# Substitutions in a minibinder against corrinoid adenosyltransferase

The starting design is a 91-residue helical minibinder that sits against corrinoid adenosyltransferase mainly through its second and fourth helices.

Target sequence: MAVHLTRIYTRTGDDGTTGLSDMSRVAKTDARLVAYADCDEANAAIGAALALGHPDTQITDVLRQIQNDLFDAGADLSTPIVENPKHPPLRIAQSYIDRLEGWCDAYNAGLPALKSFVLPGGSPLSALLHVARTVVRRAERSAWAAVDAHPEGVSVLPAKYLNRLSDLLFILSRVANPDGDVLWRPGGDRTAS

Starting binder: GMREAAEFFREYLEREGGFGGNYTLLRAFVELQEAAQVEDEEILEELLEAVEEYLSESEIIEAMQKVLLDDNFELLHRLQEALERKRERDR

Modelled complex:
């Protein structure tokens, strides 16, 4: 890994370009860097949920693991796939996604059946997890755009990880509302249409 | 393939009468509908018939929530129509 990956500030990007993990220079608008930046933002949104939502120990441990996974996803997206890499690259594996699915199943098991759509909100933790969920959905779209732009150079697994992560964050947002979901009231129910 | 998965879900639903709150099976079923929407409209129509025939209202609502999270508004609309038809029959 290049030493420059640990630096916060270098001025090397002042011309509208920046470096990838392999030291190549690309435009800041490159889809891989957009996807990386969106993973960074998703990680920050989860950090806010941790800091302001005060989850219990179990959910805290889950969210911290996800933050490490999002860092790995960003690293994967910004490390082009090449035939003979100098060092083993950091890549999202299927096991990352399997773990998310396991958590989805575990946390969903105790939730009541839905009677309508869930509106984002409720407890502070729930609201912040919904914000994180929507940021993750944007990151997923960016990751797929990176795959589309570099079909042999970008793995699909970071995008698949982000897809499943949005499911988990929805489930956890419901868990975070122990007094019940905030439910949509369809227009017909509000106006008798 | 996709046809084999569709047959599995149809047989499962005929036998069990729904998913019984099993999120893993519901999610997989919805993801199959989304794949069929892109690849094979005939399979999608068969899956939607199974939705209306076998799923409870709560299961249809859970499927609708999932497709909304996926930004799949066309499939959301079709599931909503199935829910409304089910409600009309139950009046």
């Amino acid at each position: 890994m290049a030493v420059h990956l640990t630096r916060i500030y270098t001025r090397t990007g002042d011309d509208g370009t920046t470096g990838l993990s392999d030291m190549s220079r690309v435009a800041k608008t490159d889809a891989r860097l957009v996807a990386y930046a969106d993973c960074d933002e998703a990680n920050a949104a989860i950090g806010a949920a941790l800091a302001l939502g005060h989850p219990d120990t179990q959910i805290t441990d889950v969210l911290r693991q996800i933050q490490n996974d999002l860092f790995d996803a960003g690293a994967d997206l910004s490390t082009p796939i090449v035939e003979n890499p100098k060092h083993p690259p950091l890549r999202i594996a299927q096991s990352y996604i399997d773990r998310l699915e396991g958590w989805c199943d575990a946390y969903n098991a105790g939730l009541p059946a839905l009677k309508s759509f869930v509106l984002p909100g409720g407890s502070p933790l729930s609201a912040l997890l919904h914000v994180a969920r929507t940021v993750v959905r944007r990151a997923e779209r960016s990751a797929w755009a990176a795959v589309d732009a570099h079909p042999e150079g970008v793995s699909v697994l970071p995008a698949k990880y982000l897809n499943r992560l949005s499911d988990l964050l929805f489930i956890l947002s419901r868990v975070a509302n122990p007094d019940g979901d905030v439910l949509w009231r369809p227009g017909g129910d509000r106006t008798a249409s | 393939g996709m046809r084999e998965a569709a047959e599995f879900f149809r047989e499962y639903l005929e036998r069990e009468g729904g998913f019984g709150g099993n999120y893993t099976l519901l999610r997989a079923f919805v993801e199959l509908q989304e794949a069929a929407q892109v690849e094979d409209e005939e399979i999608l129509e068969e899956l939607l018939e199974a939705v209306e025939e076998y799923l409870s209202e709560s299961e249809i609502i859970e499927a609708m929530q999932k497709v909304l999270l996926d930004d799949n508004f066309e499939l959301l609309h079709r599931l909503q129509e199935a829910l409304e038809r089910k409600r009309e029959r139950d009046r």

Binder helix 2 faces a largely polar surface around target E101, D105, N108 and R164. Helix 4 covers the target loop from L114 to V118 and reaches target F170, while binder D71, just beyond it, pairs with target R137 and R141. All structures and outcomes here come from computation, not from experiment.

## Round 1: E31V and Q65K

Binder E31 forms a salt bridge with target R164. Binder Q65 lies against target L114, F117 and F170 and hydrogen bonds to the V118 backbone.

Computed binding goes down sharply from the starting design, and the variant has no reliable placement. Valine cannot keep the salt bridge, and lysine probably brings a charge into hydrophobic surroundings; either could be responsible.

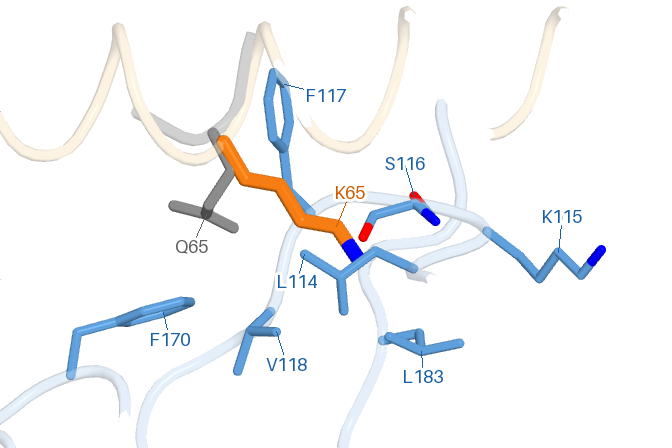
Q65K laid onto the earlier pose near target L114, F117 and F170, with the old side chain gray, the new one orange and target residues blue. Here and below, any dashes link polar atoms that lie close in one sampled model; only those that persist from model to model count as bonds in the text.

## Round 2: T24N and Q65W

Binder T24 hydrogen bonds to target D105, and binder Q65 to the backbone of target V118.

With both replaced, computed binding goes down. No dependable pose emerges, though tryptophan may be too bulky for the glutamine's site.

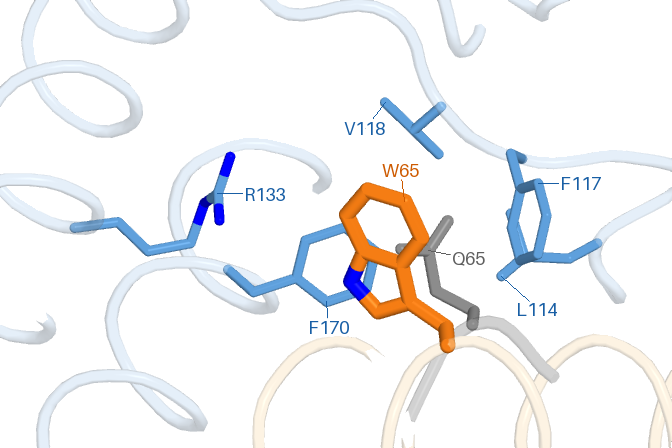
Q65W among target L114, F117, V118 and F170.

## Round 3: R27Y and L68D

Binder R27 makes a salt bridge with target E101 but also lies near the like-charged R164. Binder L68 rests on target F117.

The pair sends computed binding far down, so the starting design stays. The binding mode is uncertain, but a carboxylate is likely a poor replacement for leucine against a phenyl ring.

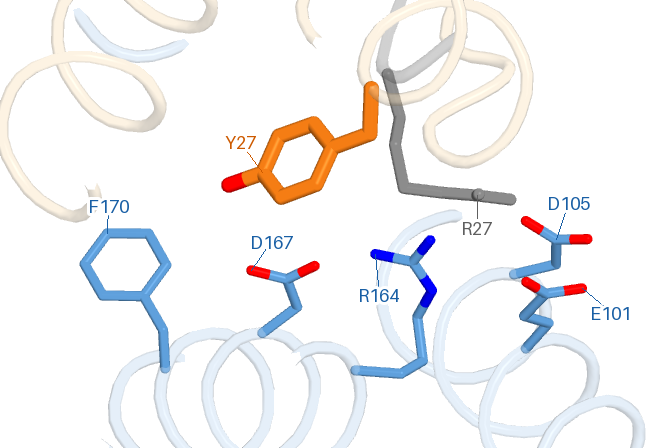
R27Y near target E101, R164 and D167.

## Round 4: R27A and L69M

Binder R27 touches target E101 and R164. Binder L69 leans on target R133 and F170, and its backbone hydrogen bonds to R137.

Computed binding goes up by a large margin, and both substitutions are carried forward. A27 only grazes target R164 and D167, while M69 keeps the leucine's partners. Binder Y23 gains contacts with target D105 and D167, binder T24 meets target E101, and binder D70 no longer sits near the like charge of target D167. Removing a bulky positive residue beside target R164 may let helix 2 settle, although methionine could also contribute.

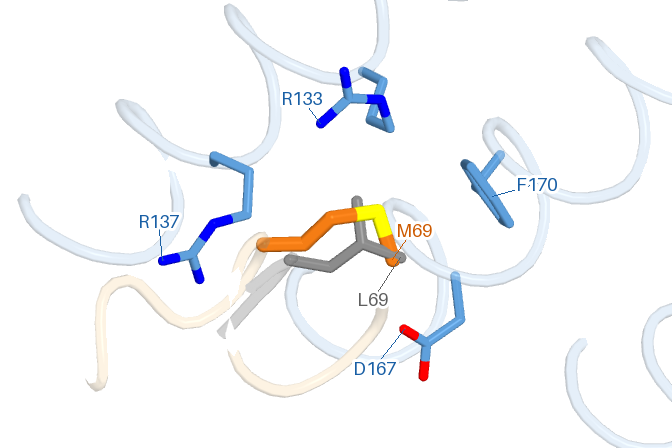
L69M beside target R133, R137 and F170.

## Round 5: G21K and Y23W

Binder G21, in a loop, makes a backbone hydrogen bond to target N108. Binder Y23 contacts target N108, D167 and I171, with hydrogen bonds to D105 and D167.

Computed binding goes up, making this the best design so far. K21 keeps the backbone bond, lies along target A109 and hydrogen bonds to the L111 backbone. W23 retains the tyrosine's contacts and adds target C104. Both seem to extend the interface while preserving what was there, and their shares cannot be separated.

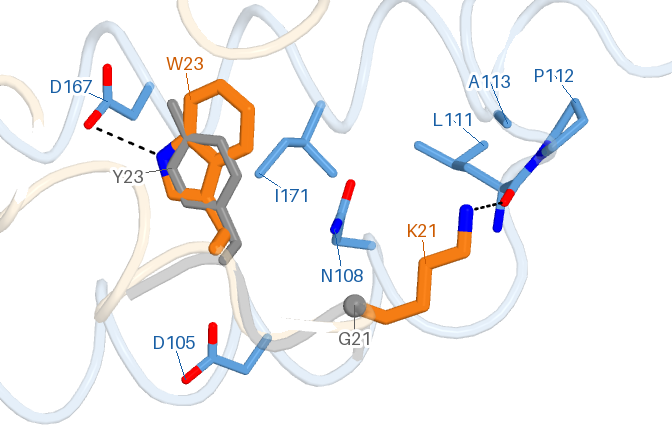
Y23W and G21K with target N108, L111, D167 and I171.

## Round 6: M69R and L76I

Binder M69 sits against target R133 and F170, and binder L76, on helix 5, against target F117.

Here computed binding drops steeply. R69 adds a salt bridge to target D167, but binder W23 loses its hydrogen bond to that residue, and I76 hardly reaches F117. The new ion pair apparently cannot offset looser packing or a positive charge beside target R133 and R137.

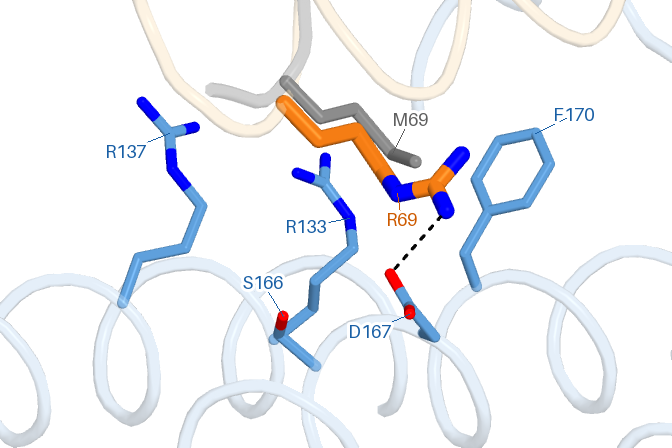
M69R near target R133, R137, D167 and F170.

## Round 7: K21T and L68P

Binder K21 engages target N108, A109 and L111, while binder L68 helps cover target F117.

Computed binding goes down heavily, with no trustworthy pose. Proline probably disrupts helix 4, and threonine lacks lysine's reach.

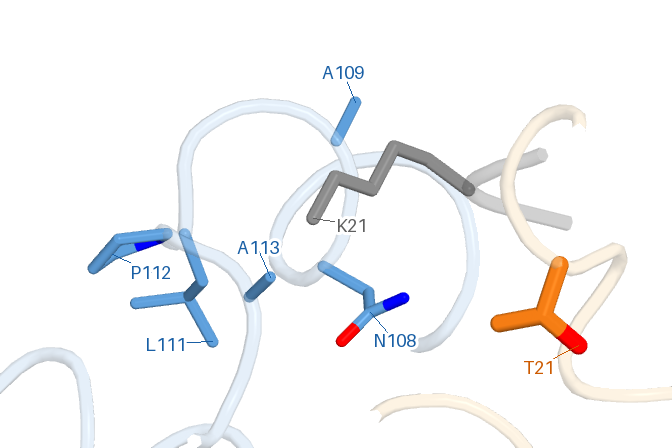
K21T beside target N108, A109 and L111.

## Round 8: K21G and E62M

Binder K21, which reaches target A109 and L111, reverts to glycine. Binder E62, which touches target L114, becomes methionine.

Computed binding falls. M62 still touches L114, whereas G21 keeps only the backbone bond to target N108. This suggests that the lysine side chain is useful, though a cost from E62M is not excluded.

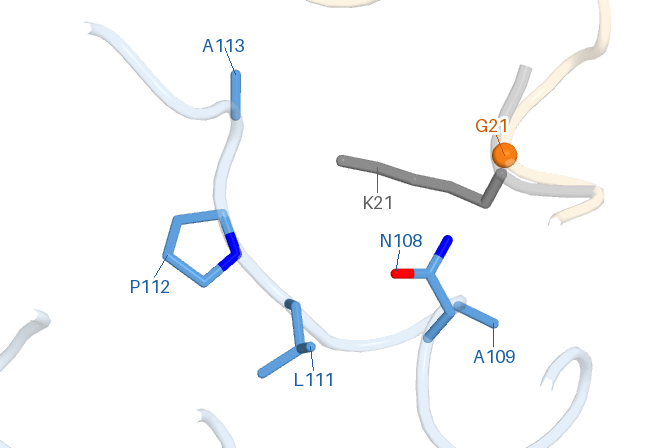
K21G beside target N108, A109 and L111.

## Round 9: K21H and S58V

Binder K21 hydrogen bonds to the target L111 backbone, and binder S58 just brushes target A113 and L114.

The result is a large fall in computed binding. V58 now packs against target A113, but H21 loses A109 and L111, the binder shifts, and its E62 leaves target L114. The added packing seems too little to compensate.

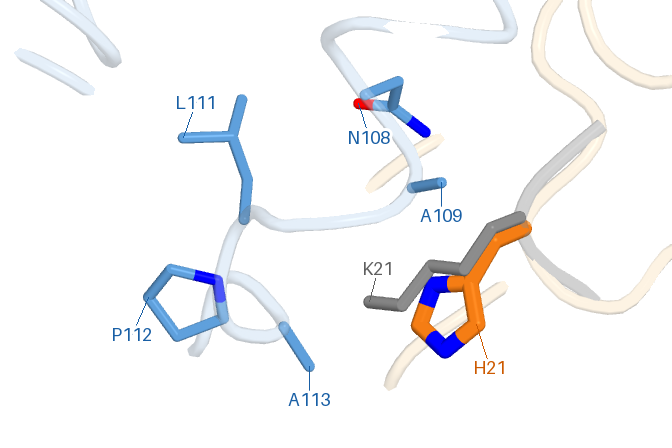
K21H near target N108, L111 and A113.

## Round 10: K21L and D70E

Binder K21 spans target N108, A109 and L111, whereas binder D70 has no lasting target contact.

Computed binding goes far down, and the complex cannot be modelled with confidence. Leucine's side chain cannot donate lysine's hydrogen bond, which may be part of the reason.

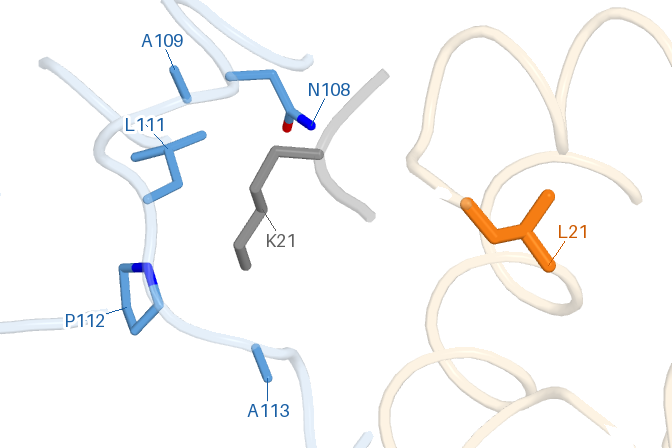
K21L laid onto the earlier pose by target N108, A109 and L111.

## Round 11: K21I and Q65L

Binder K21 and Q65 both hydrogen bond to the target backbone, at L111 and V118 respectively.

Replacing them takes computed binding down sharply and leaves the pose unresolved. Plausibly, hydrocarbon side chains leave those backbone groups without partners.

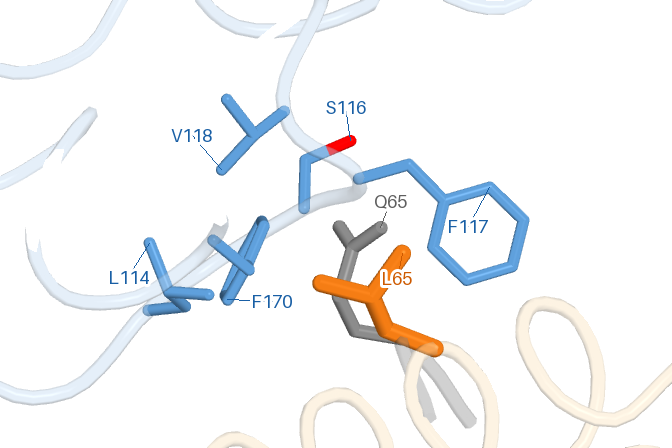
Q65L among target L114, F117, V118 and F170.

## Round 12: E31S and Q65A

Binder E31 pairs with target R164 and, in the best design so far, hydrogen bonds to N163. Binder Q65 sits between the target loop and F170.

Computed binding drops a long way. There is no convincing pose to inspect, but both replacements are probably too short to reach the old partners.

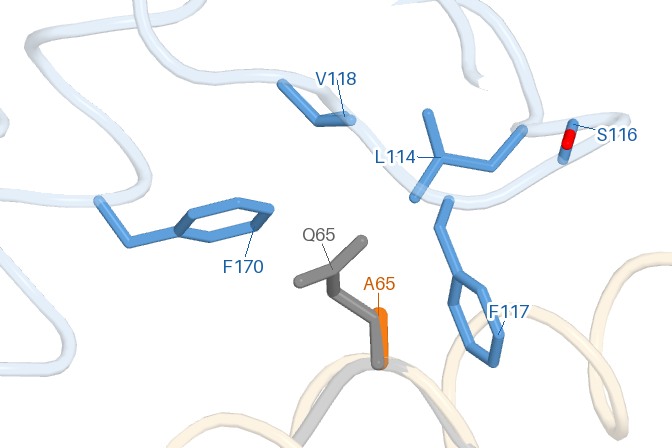
Q65A laid onto the earlier pose near target F117, V118 and F170.

## Round 13: A27M and E31R

Binder A27 lightly touches target R164 and D167. Binder E31 bonds to target N163 and R164, but lies near the like-charged D167.

Computed binding goes down greatly. M27 finds no stable contact, and R31 gains a salt bridge to target D167 while putting its charge beside R164. Binder K21, W23 and Q65 also lose contacts. Charge reversal, added bulk or both may unsettle the wider interface.

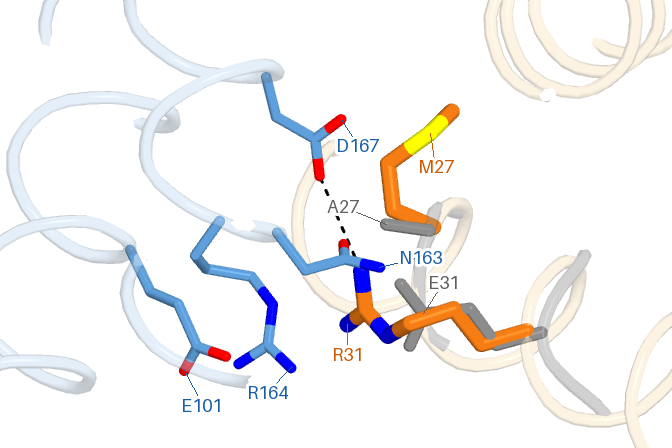
E31R and A27M with target E101, N163, R164 and D167.

## Round 14: N22K and L68K

Binder N22 only skims target D105, and binder L68 lies on target F117.

The two lysines bring computed binding far down, with no reliable placement. As with aspartate, a charge at binder position 68 probably suits the aromatic surface poorly.

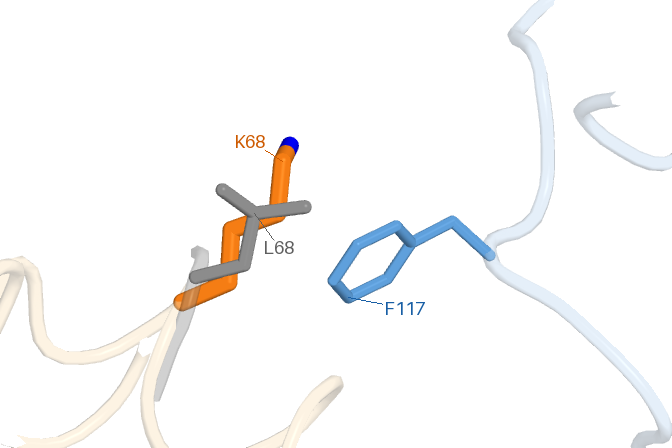
L68K next to target F117.

## Round 15: N22G and A27K

Binder N22 has marginal contact with target D105, as does binder A27 with target R164 and D167.

Computed binding falls steeply, and the pose is uncertain. Lysine may restore repulsion with target R164, while glycine may loosen the binder loop.

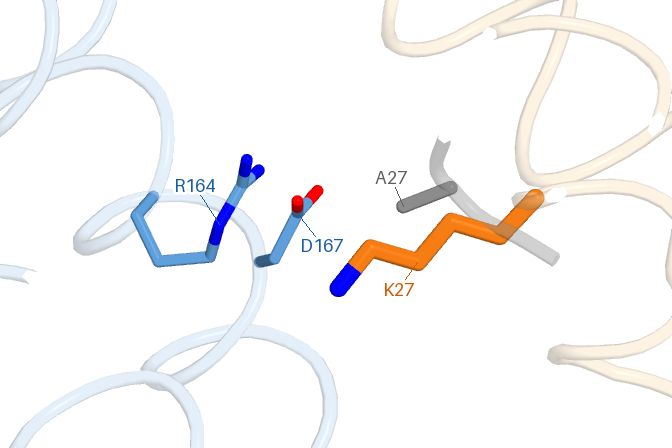
A27K near target R164 and D167.

## The final design

The best design overall comes from round 5 and carries G21K, Y23W, R27A and L69M. Its computed binding is far above that of the start, and its interface is confidently predicted.

Final binder: GMREAAEFFREYLEREGGFGKNWTLLAAFVELQEAAQVEDEEILEELLEAVEEYLSESEIIEAMQKVLMDDNFELLHRLQEALERKRERDR

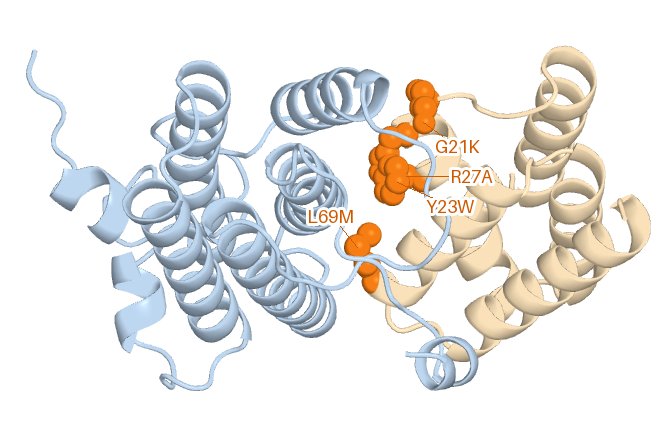
The whole final complex, with the target pale blue, the binder pale orange and side chains that differ from the start as orange spheres.

## What this target wants from a binder

Substitutions always came in pairs, so preferences at single positions are inferences. The predictions favor hydrophobic cover for target F117 from binder M64, L68 and L76, with binder I61 along the same loop and M69 against target F170. They also favor side chains that both pack and hydrogen bond: binder Q65 and K21 reach the target backbone, and binder W23 bonds to target D167. Every variant replacing Q65 or K21 lowers computed binding.

Facing the target's arginines, the favored binder has acidic E31 and D71 and a small, neutral residue at 27. The predictions argue against positive charge at binder positions 27, 31 and 69, charge or proline at 68, and giving up the hydrogen bonds to the target backbone for purely hydrophobic contact.